Ranked variants of a nanobody against a Rap1a immunity protein domain-containing protein

The target is a Rap1a immunity protein domain-containing protein from Sphingomonadaceae.

Target sequence: MTRNWWTALFAAAALAPTGALAQDETPSDMQGLALLTSCRAGESGCGAYLQGIVDMMIAQQSVCNPPRYNRHRLRTAYVRWAEVNTYFHDKHMMAGAERAMSETWPCPSNSPR

Starting nanobody, numbered sequentially along the chain: QVQLQESGGGLVQPGGSLRLSCAASGFTFRRYEMYWVRQAPEKGLEWVSTILGVFTISYYKDSVKGRFTVSRDNAKNTLYLQMNSLKPEDAAQYYCARRKPGGDGIDYRGQGTQVTVSS

In silico complex, binder last:
Amino acid sequence: MTRNWWTALFAAAALAPTGALAQDETPSDMQGLALLTSCRAGESGCGAYLQGIVDMMIAQQSVCNPPRYNRHRLRTAYVRWAEVNTYFHDKHMMAGAERAMSETWPCPSNSPR
Amino acid sequence: QVQLQESGGGLVQPGGSLRLSCAASGFTFRRYEMYWVRQAPEKGLEWVSTILGVFTISYYKDSVKGRFTVSRDNAKNTLYLQMNSLKPEDAAQYYCARRKPGGDGIDYRGQGTQVTVSS
């Protein structure tokens, strides 16, 4: 932990301040690609993670009519979504998970009459 | 009726800071992923940042990373954009926008607020 990393990052990091690096440096095991890989492999952690995401979204009324007790449907929805939404592969896995669930089980828009 | 109302724009020197606000009404704000987008003269609409509704994960256009911070207060139905180290190329009309469910499109945006950076 030396001032060399700061000096080196200062030389290169006039381009990448600490906040931006923290955003870009989401650990690989917390990125969307890691979740997708787990879900493709059928690991039980995938279903548990997605159930937690959906449970919070139900509590916040951010999804409508999601399956109550069907982790297979959550996994299938996430995998289909993540396969075509590759921008999220290097983002925090929560971002893609939230987007996938809200797109698969959207709530009606509140449009003015 | 859905309403989005931006404020906080203005004139600032290069290197300066501004904080934009967007007051939302007429919909369940926490349900919606929100965007900041901008439009400079003779340019198309450009995406700046996104923030998710529930988990509030945010991400940014590369050219603004580290300088801009999007945030939201779901209890106040308000979206924010903190803009630091402003550059002349950041000058634009800034809009908050609601993501259209089921895609990446926008179904509502406000009138916008002007950000001018003069050297």

All structures, and all gains, losses and ties in binding, are computed rather than measured.

Round 1 applies L52E/G53Y to CDR2 of the starting nanobody, the first working design. Binder L52 rests against target A95 and E98, and the backbone of binder G53 hydrogen-bonds to E98. Compared with the working design, the variant is predicted to bind worse and is set aside. No reliable pose emerges. A glutamate near target E98 may be repelled, or the tyrosine may be too bulky, but the two effects cannot be separated.

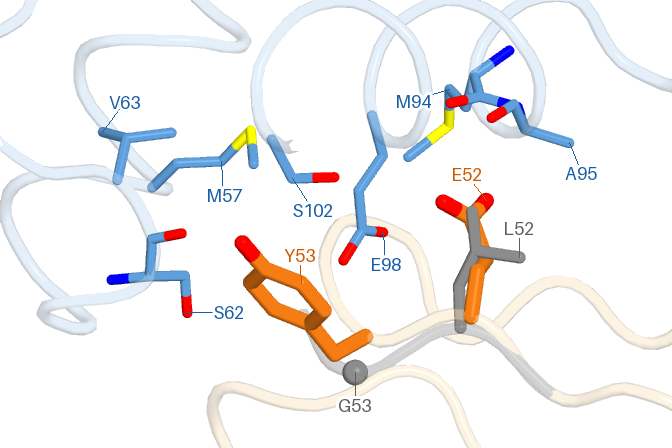
L52E/G53Y laid onto the earlier pose near target M57, A95 and E98, with old side chains gray, new ones orange and target residues blue. In every panel, a dashed line is a polar contact in that particular model; some don't hold up in repeat predictions, and the text doesn't count them.

Round 2 makes R31N/F55I. Binder R31, in CDR1, hydrogen-bonds to the backbone of target Q61 and touches Q61, S62 and C107. Binder F55, in CDR2, sits against target I53, M56, M94 and E98, and its backbone bonds to E98. The prediction for this pair is weakened binding, and it is dropped. The variant cannot be placed with confidence. Both replacements are smaller and may fail to reach the original partners.

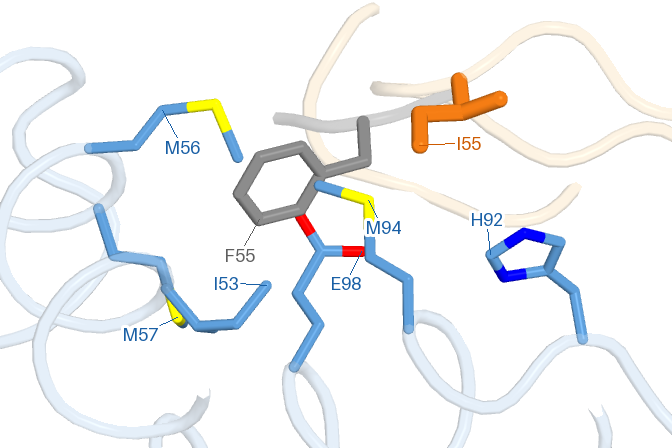
F55I among target I53, M56, M94 and E98.

Round 3 tests S58A/R99Y. The backbone of binder S58, in CDR2, hydrogen-bonds to target Q23. Binder R99, in CDR3, forms a salt bridge with target E103 while lying against the like-charged target R99. Once both changes are made, the binder is expected to grip more loosely than the working design, which stays. The new contacts are uncertain. Losing the salt bridge may outweigh any relief of repulsion, although S58A could also contribute.

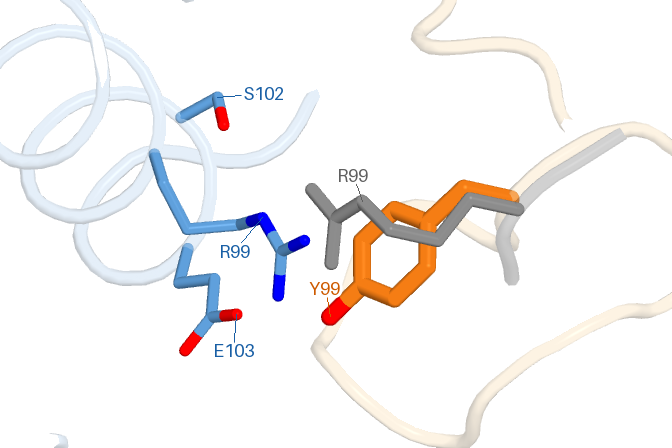
Binder R99Y laid onto the earlier pose beside target R99, S102 and E103.

Round 4 introduces Y32T in CDR1, where the tyrosine only grazes target P108, S109 and N110. Following this change, predicted binding is reduced, so tyrosine is retained. There is no dependable pose, and such marginal contacts do not explain the loss. The ring may help support the binder's own loops.

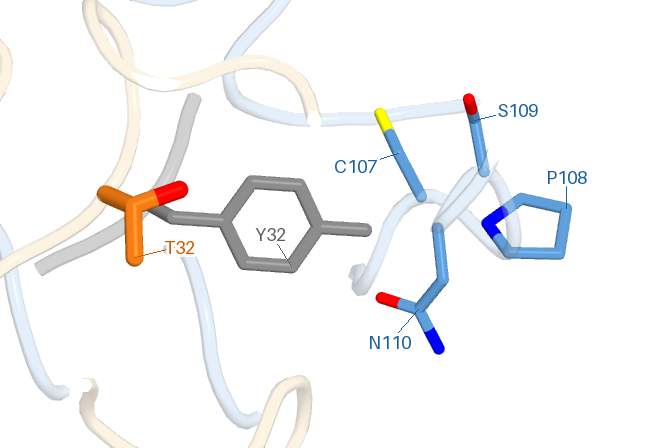
Y32T near target C107, P108, S109 and N110.

Round 5 makes G53P, replacing the CDR2 glycine whose backbone hydrogen-bonds to target E98. If we introduce this proline, the prediction is far tighter binding, and the variant becomes the working design. Proline cannot donate that hydrogen bond, but its ring lies against E98. The pose shifts, binder R31 stops packing against target Q61, and binder D104 is no longer close to the like-charged target E103. Proline probably stiffens CDR2 in a shape suited to the site, and reduced repulsion may help.

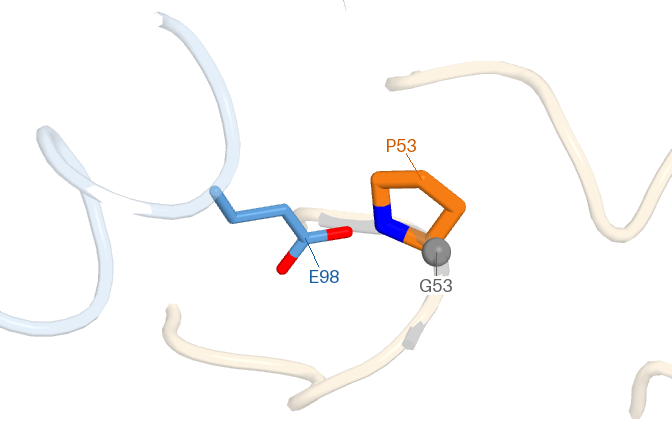
G53P beside target E98.

Round 6 combines V54I/D104R. Binder V54, in CDR2, contacts target M57, Q60 and E98, and binder D104, in CDR3, forms a salt bridge with target R99. Set against the working design, the variant's computed binding is far worse, and it is discarded. In a shifted pose, I54 keeps its backbone bond to target E98 but trades M57 for S62, while R104 hydrogen-bonds to target N85. Binder R31 leaves target C107, and new hydrogen bonds elsewhere appear not to compensate. Charge reversal beside target R99 is a plausible cause, though the larger isoleucine may share the blame.

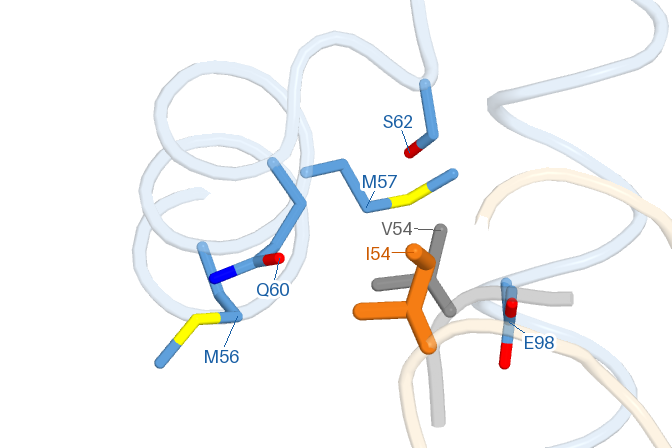
V54I among target M57, Q60, S62 and E98.

Round 7 tests D104P alone, again replacing the aspartate paired with target R99. Here the predicted call is weaker binding, and the working design stands. Proline makes no lasting target contact, and binder R31 exchanges its packing against target C107 for Q61. The likely cost is the loss of a polar partner for target R99, perhaps with added strain in CDR3.

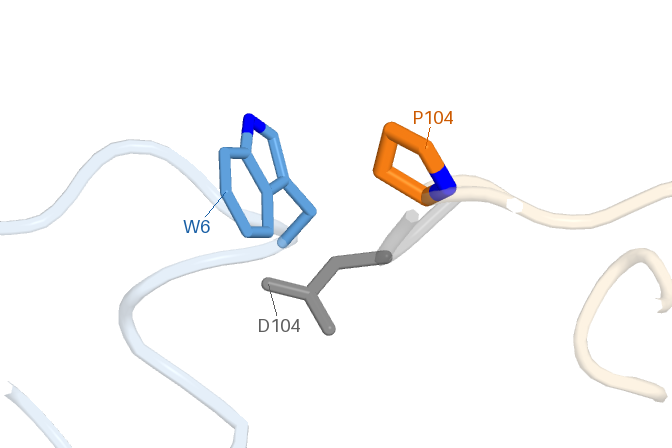
D104P near target W6, with the old binder laid onto the new pose.

Round 8 makes I57S/D104Q. Binder I57, in CDR2, lies against target H92, M94 and A95, while binder D104 holds its salt bridge to target R99. With both changes made, the modelled grip is looser, and neither is kept. The binder shifts, S57 touches only target A95, and Q104 finds no stable partner. Lost hydrophobic packing, the lost salt bridge or both could be responsible.

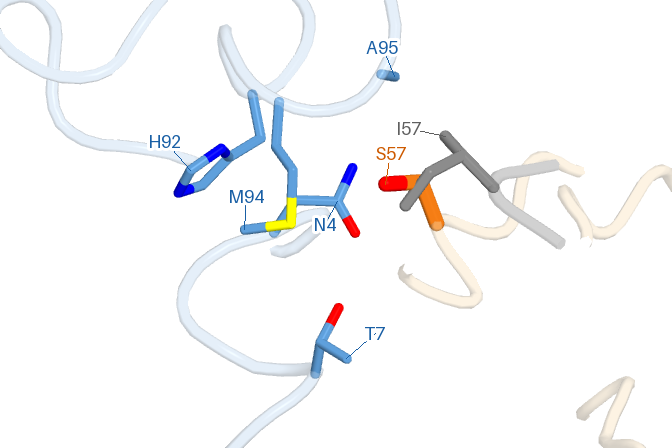
I57S near target H92, M94 and A95.

Round 9 introduces R31A at the CDR1 arginine that hydrogen-bonds to the backbone of target Q61 and leans on C107. Following the change, computed binding is greatly reduced, and arginine stays. In the altered pose, alanine touches only target S62, and binder V54 gains contact with target M56. The long, hydrogen-bonding side chain probably anchors CDR1 across two target loops in a way a methyl group cannot.

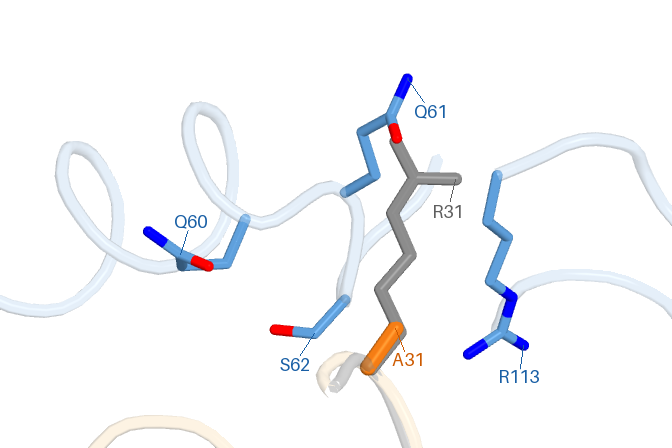
R31A near target Q60, Q61 and S62, with the old binder laid onto the new pose.

Round 10 applies G103S/D104N to CDR3. Binder G103 only brushes target R99 and E103, and binder D104 pairs with target R99. If we introduce both changes, we see tighter predicted binding, and this variant becomes the working design. N104 hydrogen-bonds to target R99, which S103 scarcely touches. As the pose moves, binder R30 gains a hydrogen bond to the backbone of target Q61, and binder V54 leaves target M57 and Q60. Serine may restrict the loop while asparagine preserves a polar link, but this round alone cannot assign credit.

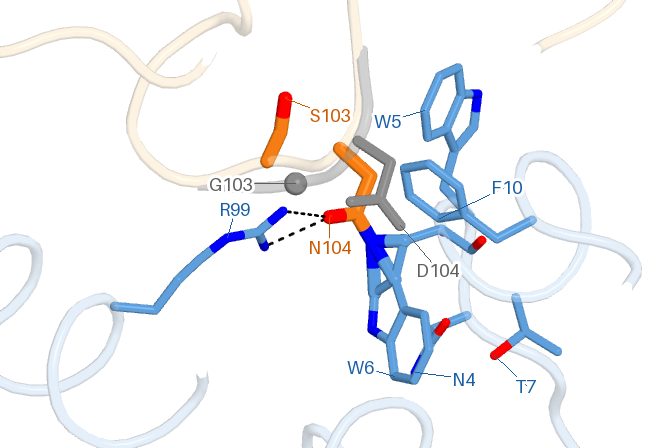
G103S/D104N near target N4, W6 and R99, with the old binder laid onto the new pose.

Round 11 makes L52Y at the CDR2 leucine resting on target A95 and E98. Assessed against the working design, the variant is predicted to bind worse and is not carried forward. Tyrosine reaches target F88 and keeps A95 but loses E98. The pose shifts, binder Y59 gains a hydrogen bond to the backbone of target H92, and binder I57 loses target A95. The hydroxyl-bearing ring may fit this largely nonpolar patch awkwardly and disturb neighbouring packing.

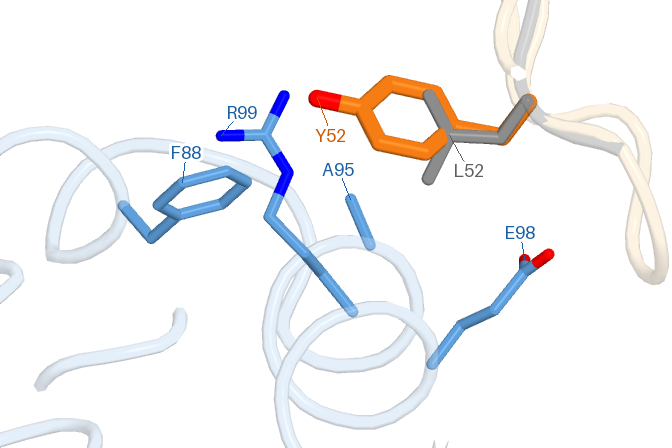
L52Y near target F88, A95 and E98, with the old binder laid onto the new pose.

Round 12 tests G105Y at a CDR3 glycine with no persistent target contact. The computed verdict is essentially unchanged binding, so the working design keeps glycine. Although the pose moves, tyrosine also finds no regular partner, which suggests that this side chain contributes little to the interface.

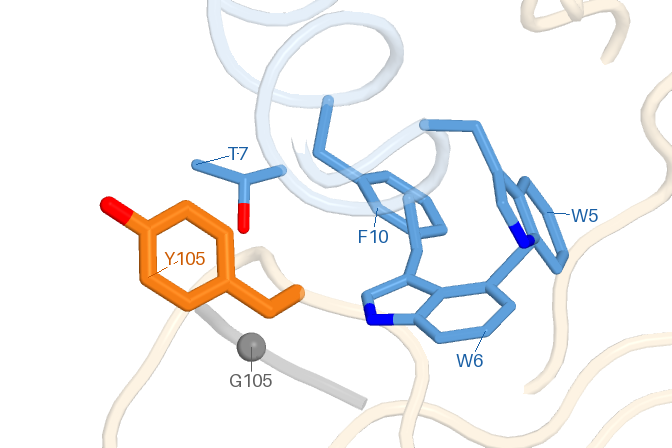
G105Y near target W5, W6, T7 and F10.

Round 13 makes N104D at the asparagine that hydrogen-bonds to target R99. Once aspartate is restored, the binder is expected to grip about as tightly as the working design, which retains N104. The salt bridge to target R99 returns, so either short polar residue appears adequate. Because this variant still carries S103, the comparison points to G103S as the likelier source of the gain in round 10, although serine's faint contact does not explain it.

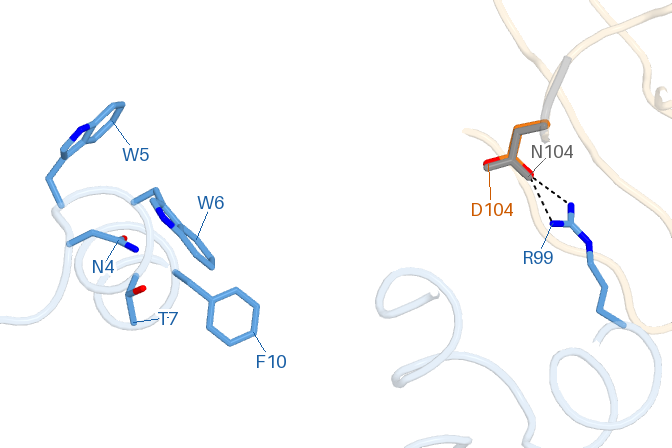
N104D near target N4, W6 and R99.

Round 14 introduces Y35L at the end of CDR1, where tyrosine makes only glancing contact with target R99. Following the change, modelled binding is about the same, and tyrosine is kept. The pose shifts and leucine has no consistent target contact, so the original touch seems dispensable.

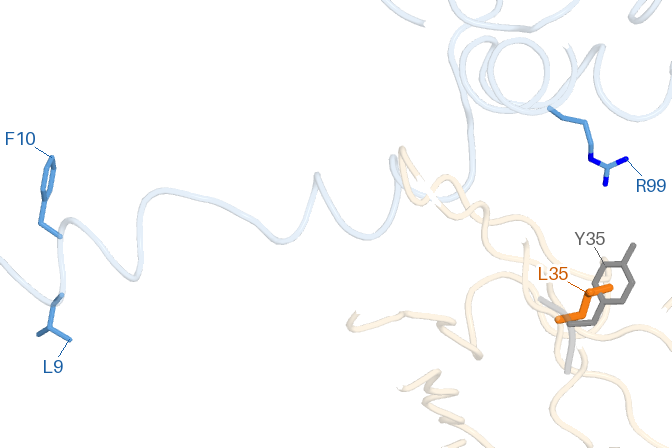
Y35L near target L9, F10 and R99.

Round 15 combines R30F/G102N. Binder R30, in CDR1, hydrogen-bonds to the backbones of target Q60 and Q61 and to the Q61 side chain. Binder G102, in CDR3, just reaches target E103. If we introduce the pair, predicted binding holds steady, and the working design is unchanged. In a shifted pose, F30 lies against target Q61, while N102 remains at the fringe of target E103. Aromatic packing may substitute for the hydrogen bonds, though the two changes could also offset each other.

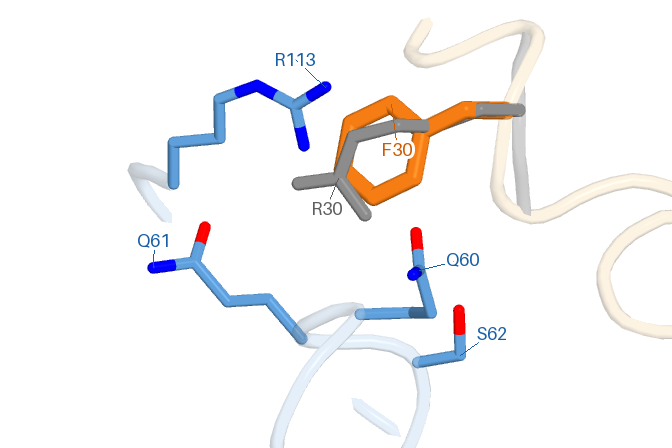
R30F near target Q60, Q61, S62 and R113.

Round 16 makes R30G, removing the side chain that bonds to target Q60 and Q61. Relative to the working design, binding is computed to be worse, and arginine remains. Glycine has no sustained target contact, although binder V54 regains target Q60 as the pose moves. Together with round 15, this suggests that binder position 30 needs a side chain large enough to reach target Q61, by either hydrogen bonding or packing.

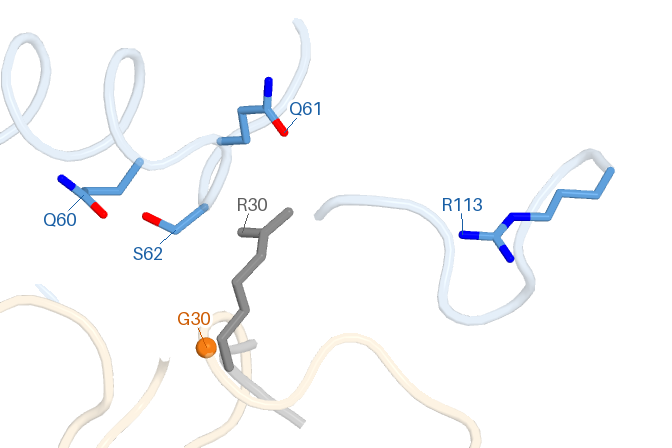
R30G near target Q60, Q61, S62 and R113.

Round 17 tests P53G, reverting the proline that sits against target E98. The prediction for this reversion is weakened binding, so proline stays. Glycine recovers its backbone hydrogen bond to E98. In the shifted pose, binder R31 gains target S62 and binder V54 gains target M57 and Q60, while binder R30 loses its bond to the target Q61 backbone. A loss despite these recovered contacts supports the idea that proline acts through loop shape.

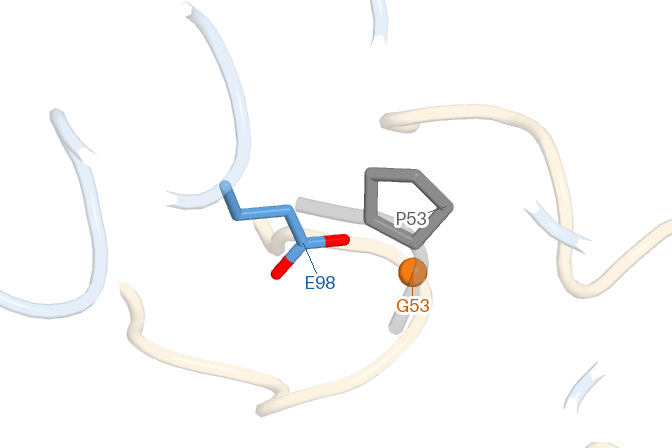
P53G beside target E98.

Round 18 makes L52F at the leucine contacting target A95 and E98. Once phenylalanine is in place, the binder is predicted to grip more tightly, and the variant becomes the working design. F52 keeps both contacts and adds target F88, while binder V54 regains target M57 as the pose adjusts. Tyrosine also reached target F88 but gave up E98. Since the two rings differ only by a hydroxyl, the site appears to accept aromatic bulk provided it has no polar tip.

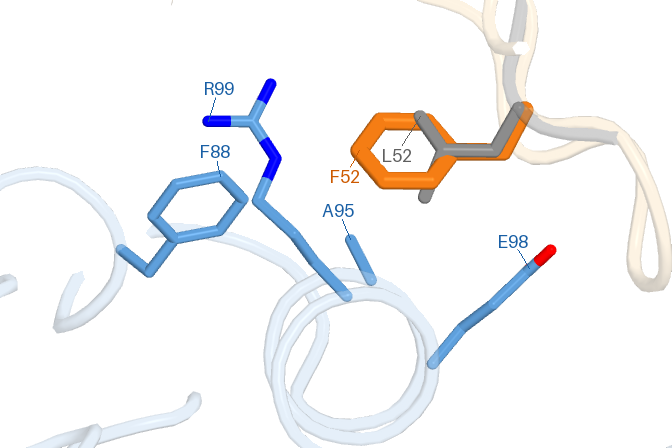
L52F near target F88, A95 and E98, with the old binder laid onto the new pose.

The best design overall carries L52F/G53P/G103S/D104N and is predicted to bind far better than the start, with a confidently modelled interface.

Final sequence: QVQLQESGGGLVQPGGSLRLSCAASGFTFRRYEMYWVRQAPEKGLEWVSTIFPVFTISYYKDSVKGRFTVSRDNAKNTLYLQMNSLKPEDAAQYYCARRKPGSNGIDYRGQGTQVTVSS

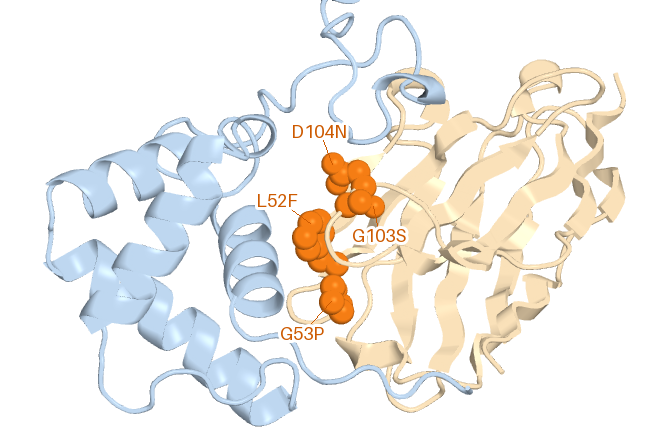
The final complex, with the target pale blue, the binder pale orange and the side chains that differ from the start as orange spheres.

The predictions favor a binder that presents a firm, hydrophobic CDR2 to the target's helices. This means phenylalanine at binder position 52 against target F88, A95 and E98, and proline at position 53. Binder V54 and F55 offer backbone hydrogen bonds to target E98, while their side chains and that of binder I57 cover target I53, M56, M57, H92, M94 and A95. These three binder residues were changed only in pairs, so their individual requirements are less certain.

Around this core, the predictions favor arginine at binder position 31, a side chain at 30 that reaches target Q61, probably serine at 103, and asparagine or aspartate at 104 to engage target R99. Salt bridges from binder E33 to target R99 and from binder R99 to target E103 are also present, as are contacts from binder Y59 to target K91, H92 and A95, though none was tested alone. Binder positions 35 and 105 tolerate the replacements tried. The predictions disfavor alanine at 31, glycine at 30 or 53, threonine at 32, tyrosine at 52, and residues at 104 that let go of target R99.